Minibinder edits against a Proteiniborus ethanoligenes tetratricopeptide repeat-containing protein

Target, the tetratricopeptide repeat-containing protein from Proteiniborus ethanoligenes: MLGTGNKSNYMEIIEKKHADIDNGNEDSNKSFMKELKVIDPEGYRLLKSQDKQIKAVQATDEKYAEDKDIDWIINFWEEIWKDGGPKFEGSGWMFRLPDLYIKAKRYDDAIAIVQKIKKTKGSYYLNKANSYITKIEERRAKEATKKIK

Starting minibinder: MDDETIAEVIEALERKKDRLEDALARRPPLSRLSKREFDRFRFFLQFPVILDRIIEAAKSGDEIDLDELRAYLDKLKENIASARDFIREIRR

Computed backbone of the complex, before any changes:
Amino acid sequence: MLGTGNKSNYMEIIEKKHADIDNGNEDSNKSFMKELKVIDPEGYRLLKSQDKQIKAVQATDEKYAEDKDIDWIINFWEEIWKDGGPKFEGSGWMFRLPDLYIKAKRYDDAIAIVQKIKKTKGSYYLNKANSYITKIEERRAKEATKKIK
Amino acid sequence: MDDETIAEVIEALERKKDRLEDALARRPPLSRLSKREFDRFRFFLQFPVILDRIIEAAKSGDEIDLDELRAYLDKLKENIASARDFIREIRR
């Protein structure tokens, strides 16, 4: 169980990681993950899963793809959402796919994914999700006005 | 002795975790980070996951020392300041 029997070891590896990062030690993550696997196997699993996703995002030139082939970058984030969504709660990543849908004028898809965020993540993103719904509806209305015959 | 409870420290951890994540959301594209910048950014992202593990253990009634929770809160405050400085630097 987290915190039982391993309390001092947990903070110790966190402090060591801080020091390694501050000192520019390139092997800091490898060492940290090795120790974490022993004292918190579930935490290790979660961070390993997060790291796989972060590396996939890092390998993707998001700005180039967004500028040149928005359908490709949308598909990239759709695959992430099929695999359970972003592995971290930062709002910039949680709402990345909604932002892409809005830019592509795919307003129904944008609403659907924002509603999914709202249902899945509860009140944590409630205000931001509601703000997105308002923004999407305003853009949809502007597009409808432009197409009046 | 302080009247601060485990529940109050958990609430503070949750609020300040949001501040850390807000700071990190301002990051430039990850593909543009150097290896050293990426390693530092990754550690900032790992910390909220670790905190969630600690918070859930405390909520589950596991024996979590109040002083230990306070130490995590202090570390989180340090990380917020560091993350803000780091994001400012890499956006320059």

Every structure and binding effect described here was computed, not measured.

Round 1. The starting binder, the first parent, received R42E, F43L, R53E and N79H. Its Arg42 had formed a salt bridge with target Asp51, and Arg53 another with target Asp40. Phe43 had rested on target Lys17, His18 and Ile21, and Asn79 had hydrogen-bonded to that histidine. Predicted affinity fell, and the parent stayed. The binder docked differently, with Glu42 paired to target Lys17 and Glu53 hardly engaged. Reversing two charges that faced acidic residues was a plausible cause, though no edit was isolated.

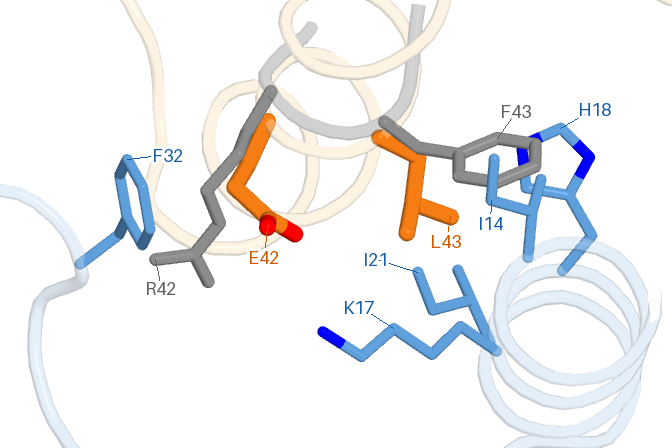
F43L and R42E near target Lys17, His18 and Phe32, with the old binder overlaid on the new pose (old side chains gray, new ones orange, target residues blue). Only one of the repeated predictions is pictured each time, with dashes for its possible hydrogen bonds; the description keeps to bonds found in a majority of the models.

Round 2. I50L changed a residue in binder helix 2 that lay against target Tyr10, Phe32 and Leu47. The edit was computed to be neutral and was not kept. Leu50 retained those partners and added target Ile14 and Leu36, suggesting that this hydrophobic patch accepted either isomer without rewarding the extra contacts.

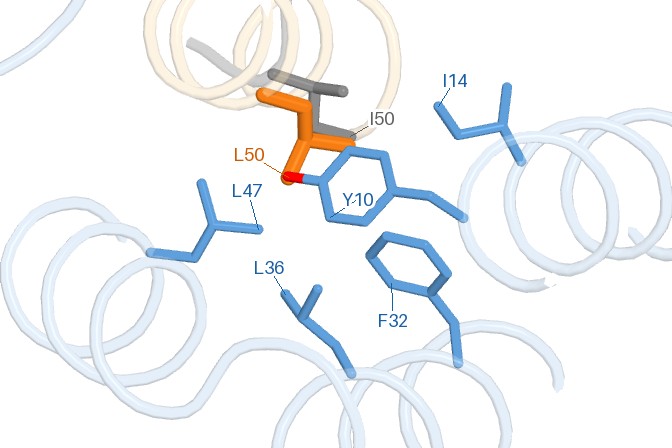
I50L among target Tyr10, Ile14, Phe32, Leu36 and Leu47.

Round 3. Q46L, F47I, R53N and I54Y were made along binder helix 2. Gln46 had hydrogen-bonded to target Asn29, Phe47 had touched target Ile14, Arg53 had paired with target Asp40, and Ile54 had met target Tyr10. The variant underperformed the parent in silico by a wide margin and was dropped. It could not be placed reliably on the target, so its contacts were unknown. Removing two polar links while reshaping two hydrophobic side chains may have spoiled the fit of the whole helix face.

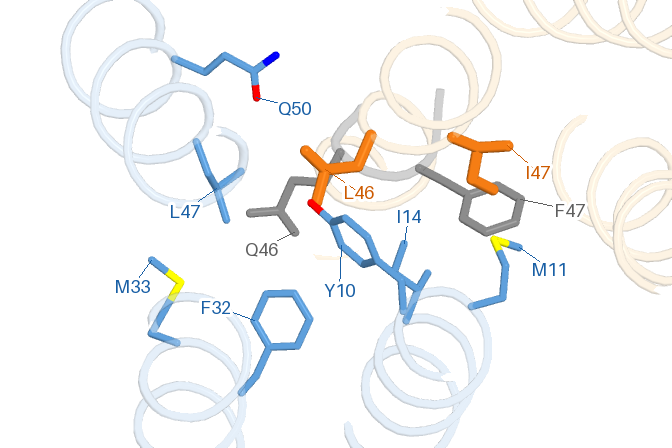
Q46L and F47I, shown with target residues including Ile14, Phe32 and Leu47.

Round 4. The edits were K35Y, F38T, D62M and Y72F. Binder Phe38 had covered target Ile54 and Gln58, and Tyr72 had touched target Met11, while the binder's Lys35 and Asp62 only grazed the surface. This set was computed to be unfavorable and was discarded. Thr38 made no lasting contact, whereas Phe72 still met target Met11 and Tyr35 gained a hydrogen bond to the backbone of target Glu26. Losing the ring at position 38 seemed the likeliest cost, although the other edits could have contributed.

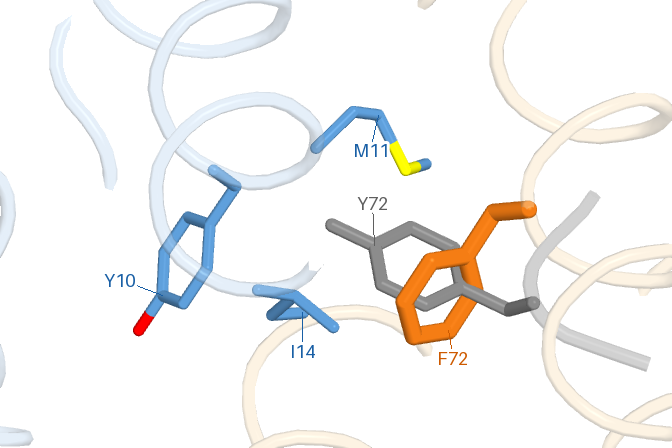
Y72F beside target Tyr10, Met11 and Ile14.

Round 5. F38K alone replaced the binder ring that lay over target Ile54 and Gln58. Predicted affinity fell, so Phe38 stayed. Lys38 found no stable partner, and binder Ile50 lost touch with target Leu47. As with threonine, a polar side chain apparently could not replace the broad nonpolar face of phenylalanine.

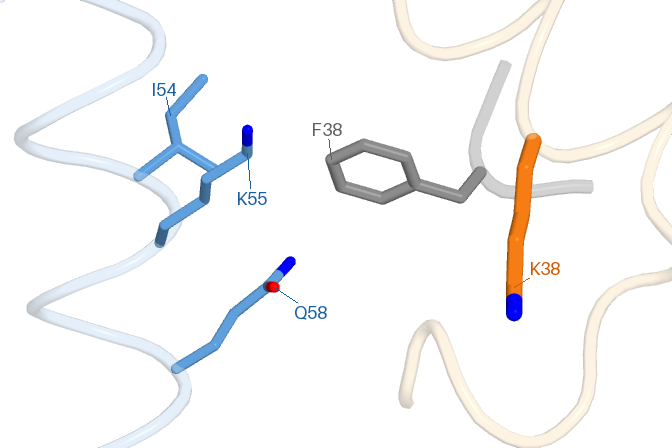
F38K with target Ile54, Lys55 and Gln58.

Round 6. D18Y, A25D, R40K and Y72F were combined. In binder helix 1, Asp18 had hydrogen-bonded to target Tyr124 and Ala25 had brushed target Ser91 and Gly92. Arg40 had paired with target Asp22, and Tyr72, in helix 3, had touched target Met11. The variant outperformed the parent in silico and replaced it, carrying all four edits forward. Tyr18 leaned on target Tyr124, Asp25 hydrogen-bonded to the backbone of target Gly92, and Phe72 spread across target Tyr10, Met11 and Ile14. Binder Phe41 also reached target Trp93. These gains presumably outweighed the lost salt bridge at position 40 and Asp25's closeness to the like-charged target Glu89, but no single edit could be credited.

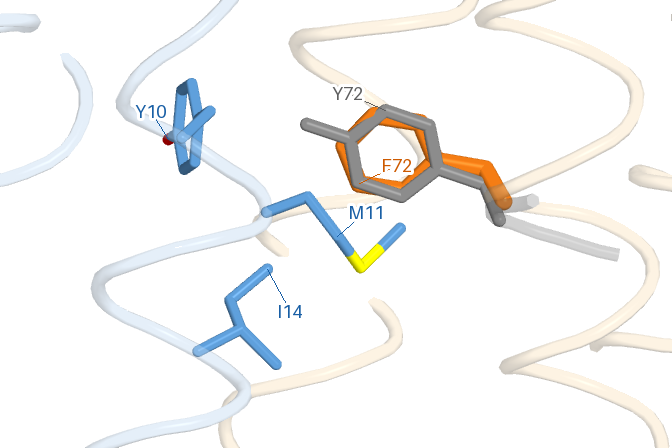
Y72F and the surrounding target Tyr10, Met11 and Ile14.

Round 7. I50L was applied to the new parent, where Ile50 touched target Tyr10, Ile14, Phe32 and Leu47. Predicted affinity held about level, and isoleucine stayed. Leucine again extended to target Leu36, but the two side chains probably buried similar amounts of nonpolar surface.

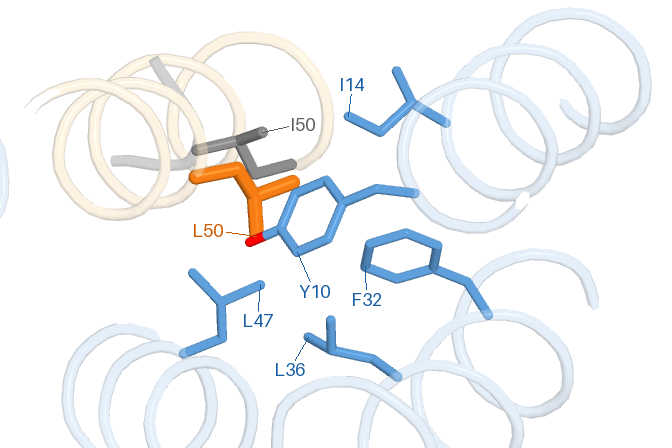
I50L facing target Tyr10, Ile14, Phe32, Leu36 and Leu47.

Round 8. K17R altered a lysine in binder helix 1 that had no persistent target partner. In silico, the variant roughly matched the parent, which was retained. Arg17 only skimmed target Glu89, apparently too loosely to form a useful salt bridge.

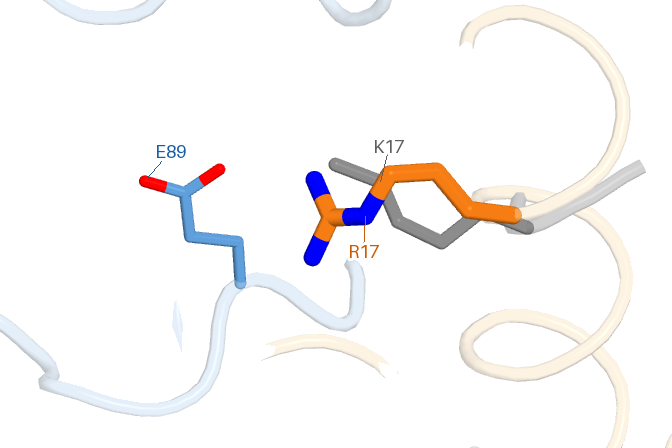
K17R near target Glu89.

Round 9. E21I replaced a glutamate in binder helix 1 that sat against target Glu89 and Gly90. Predicted affinity rose, and the variant became the parent. The new isoleucine contacted target Glu89 and Tyr124, and neighboring binder Asp22 gained packing and a hydrogen bond with that tyrosine, although a few helix 2 contacts lapsed. The edit likely helped by removing a negative charge beside an acidic loop residue and offering nonpolar surface to the aromatic ring.

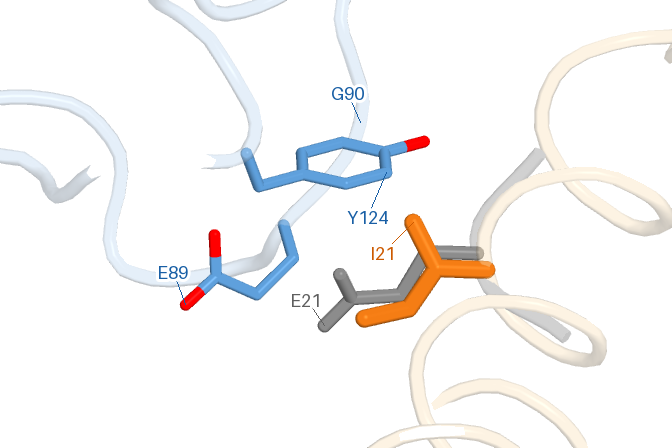
E21I with target Glu89, Gly90 and Tyr124.

Round 10. R36K changed an arginine in binder helix 2 that made no sustained contact with the target. The computed effect was negligible, and the edit was left out. Lys36 merely brushed target Gly24, as might be expected of a peripheral position.

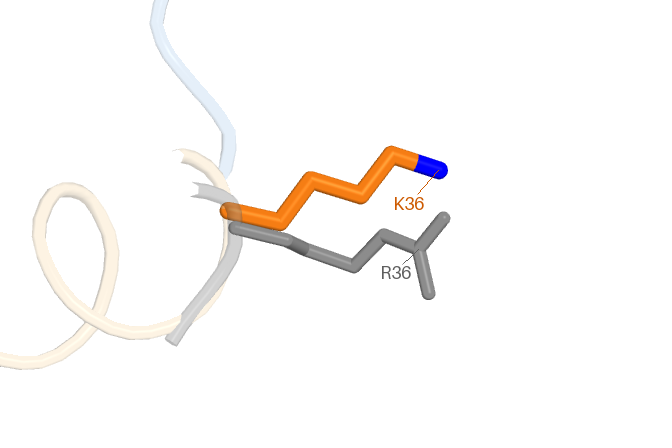
R36K, with no target residue near enough to be drawn.

Round 11. I21V, F38Q, R42N and L45K came together. Binder Ile21 had touched target Glu89 and Tyr124, and Phe38 had covered target Ile54, Lys55 and Gln58. Arg42 had bridged to target Glu26 and Asp51, while Leu45 had nestled among target Gln50, Ile54, Phe88 and Trp93. The combination underperformed in silico and was dropped. Val21 no longer reached target Tyr124, Gln38 disengaged, and Asn42 lacked both salt bridges. Lys45 paired with target Asp51 but left Trp93. That new ion pair probably could not repay the combined losses.

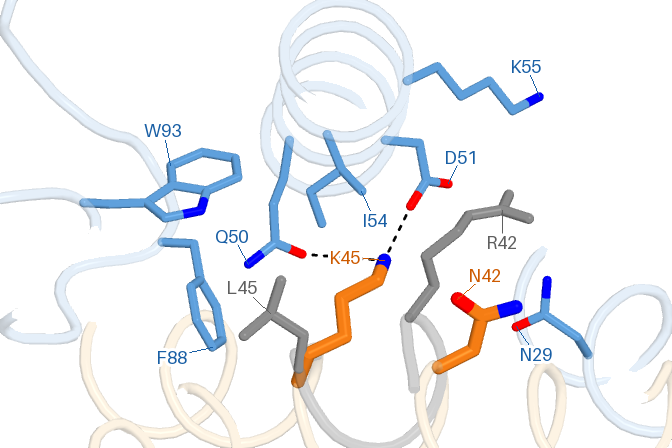
L45K and R42N near target Gln50, Asp51, Ile54, Phe88 and Trp93.

Round 12. E63H changed a binder loop residue that had a backbone hydrogen bond with target Lys7. Predicted affinity was essentially unchanged, and the parent stood. His63 made only glancing contact with target Thr4 and Lys7, so the lost bond seemed to have contributed little.

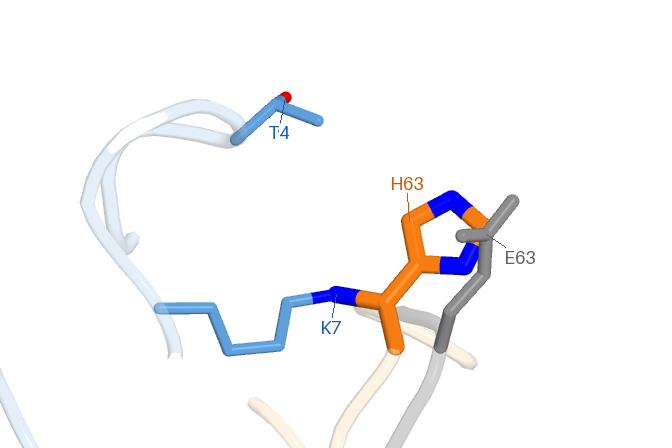
E63H beside target Thr4 and Lys7.

Round 13. The binder received Y18E, F41Y, R53K and E63H. The old residues had engaged target Tyr124, Trp93, Asp40 and Lys7, respectively. The set was computed to be neutral and was not adopted. Glu18 still touched target Tyr124, Tyr41 hydrogen-bonded to target Trp93, and Lys53 formed salt bridges with target Asp40 and Glu42. Keeping a positive charge at position 53 may explain why this set was tolerated, though opposing effects could have cancelled.

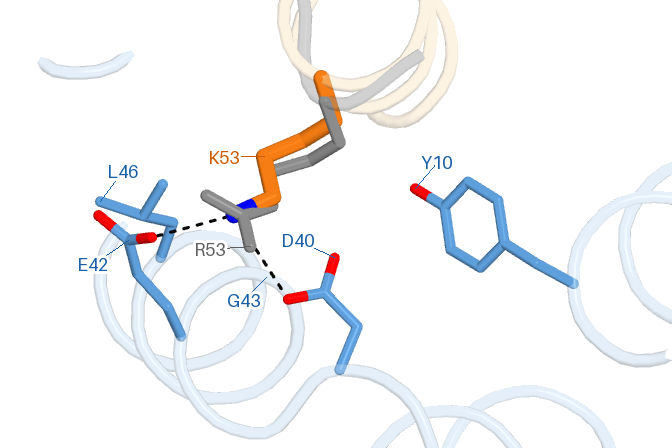
R53K with target Tyr10, Asp40, Glu42, Gly43 and Leu46.

Round 14. D39A replaced an aspartate in binder helix 2 that lay close to target Glu26. The variant performed about like the parent in silico and was set aside. Ala39 had no regular partner. The like-charge pairing disappeared, but so did the salt bridge from binder Arg42 to target Glu26, perhaps offsetting the relief.

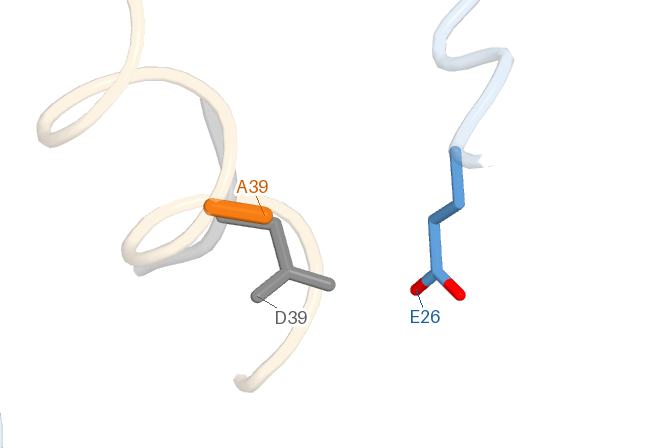
D39A near target Glu26.

Round 15. F43I changed a binder residue that touched target Lys17, Ile21, Gly24 and Asn29 and had a backbone hydrogen bond with that lysine. Predicted affinity scarcely moved, and Phe43 was kept. Ile43 held only target Ile21 and Asn29, suggesting that a smaller hydrophobic group sufficed.

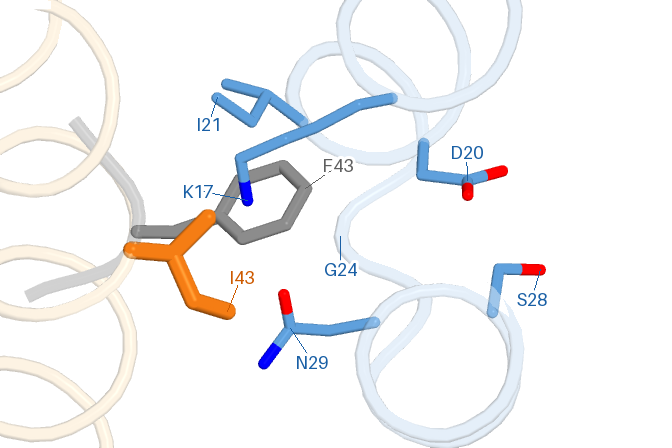
F43I among target Lys17, Ile21, Gly24 and Asn29.

Round 16. V49W replaced a valine in binder helix 2 that fitted against target Leu46 and Leu47. The edit was computed to be unfavorable and was rejected. Trp49 kept only Leu47 of that pair, and binder Arg42 lost its salt bridge to target Glu26. The bulky indole probably fitted poorly where the compact valine had met both leucines.

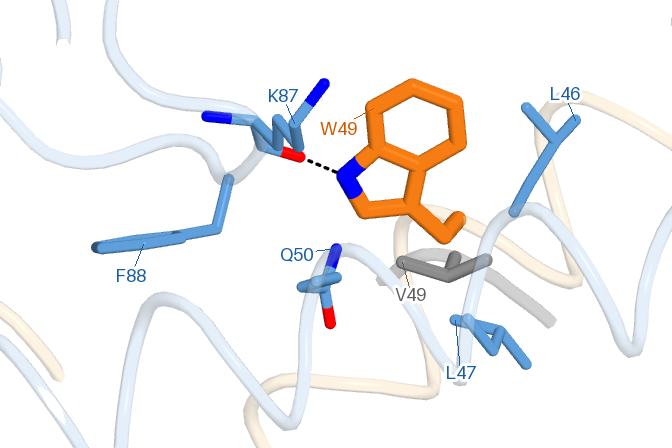
V49W with target Leu46, Leu47, Gln50, Lys87 and Phe88.

Round 17. F43L exchanged the binder ring that lay on target Lys17, Ile21, Gly24 and Asn29. Variant and parent were comparable in silico, so the parent remained. Leu43 preserved all those partners except Lys17, again implying that aromaticity was dispensable here and that this edit was unlikely to explain round 1 by itself.

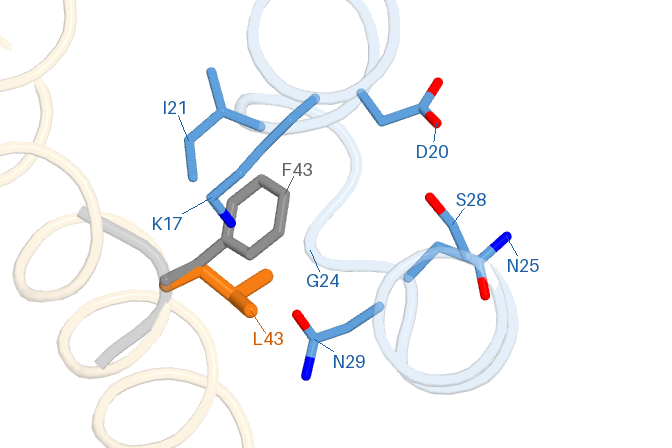
F43L beside target Lys17, Ile21, Gly24 and Asn29.

Round 18. F44M altered a residue in binder helix 2 that rested on target Ile21. Predicted affinity stayed about the same, and the edit was not carried forward. Met44 made the same contact, its flexible nonpolar chain apparently standing in for the ring.

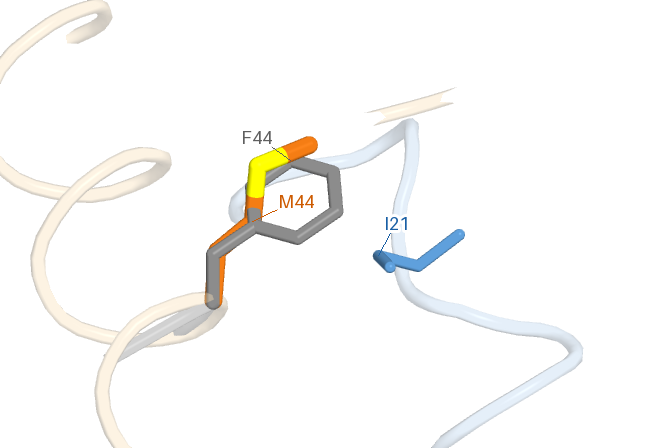
F44M against target Ile21.

The best design overall was the round 9 variant, which carried D18Y, E21I, A25D, R40K and Y72F and outperformed the start in silico: MDDETIAEVIEALERKKYRLIDALDRRPPLSRLSKREFDKFRFFLQFPVILDRIIEAAKSGDEIDLDELRAFLDKLKENIASARDFIREIRR

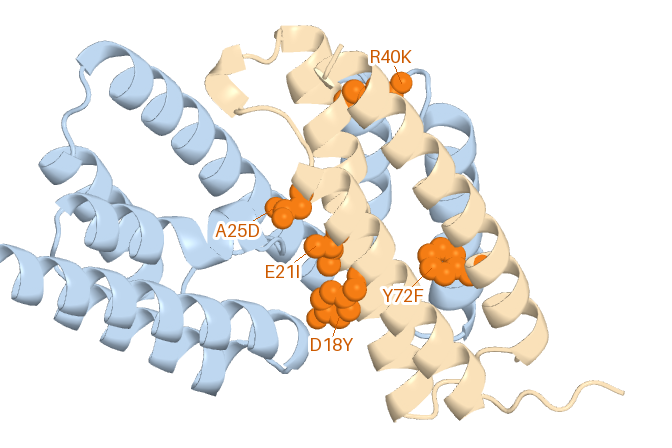
The final complex, with the target pale blue, the binder pale orange and the side chains that differ from the start as orange spheres.

The predictions favored a binder whose helix 2 carried the interface, with phenylalanine at position 38 over target Ile54 and a compact valine at 49 against target Leu46 and Leu47. Positions 43, 44 and 50 accepted the other hydrophobic side chains tried. Evidence from combined edits also supported keeping binder Leu45, Gln46, Phe47 and Ile54, along with positive charges at 42 and 53 facing target Asp51 and Asp40.

On the flanking helices, the predictions favored nonpolar isoleucine at binder position 21, beside target Glu89 and Tyr124. Binder Tyr18, Asp25, Lys40 and Phe72 were favorable as a group, with their separate shares unresolved. The changes to avoid, by these predictions, were a polar residue at 38, tryptophan at 49, and sets of edits that stripped helix 2 of its salt bridge to target Asp40 or Asp51.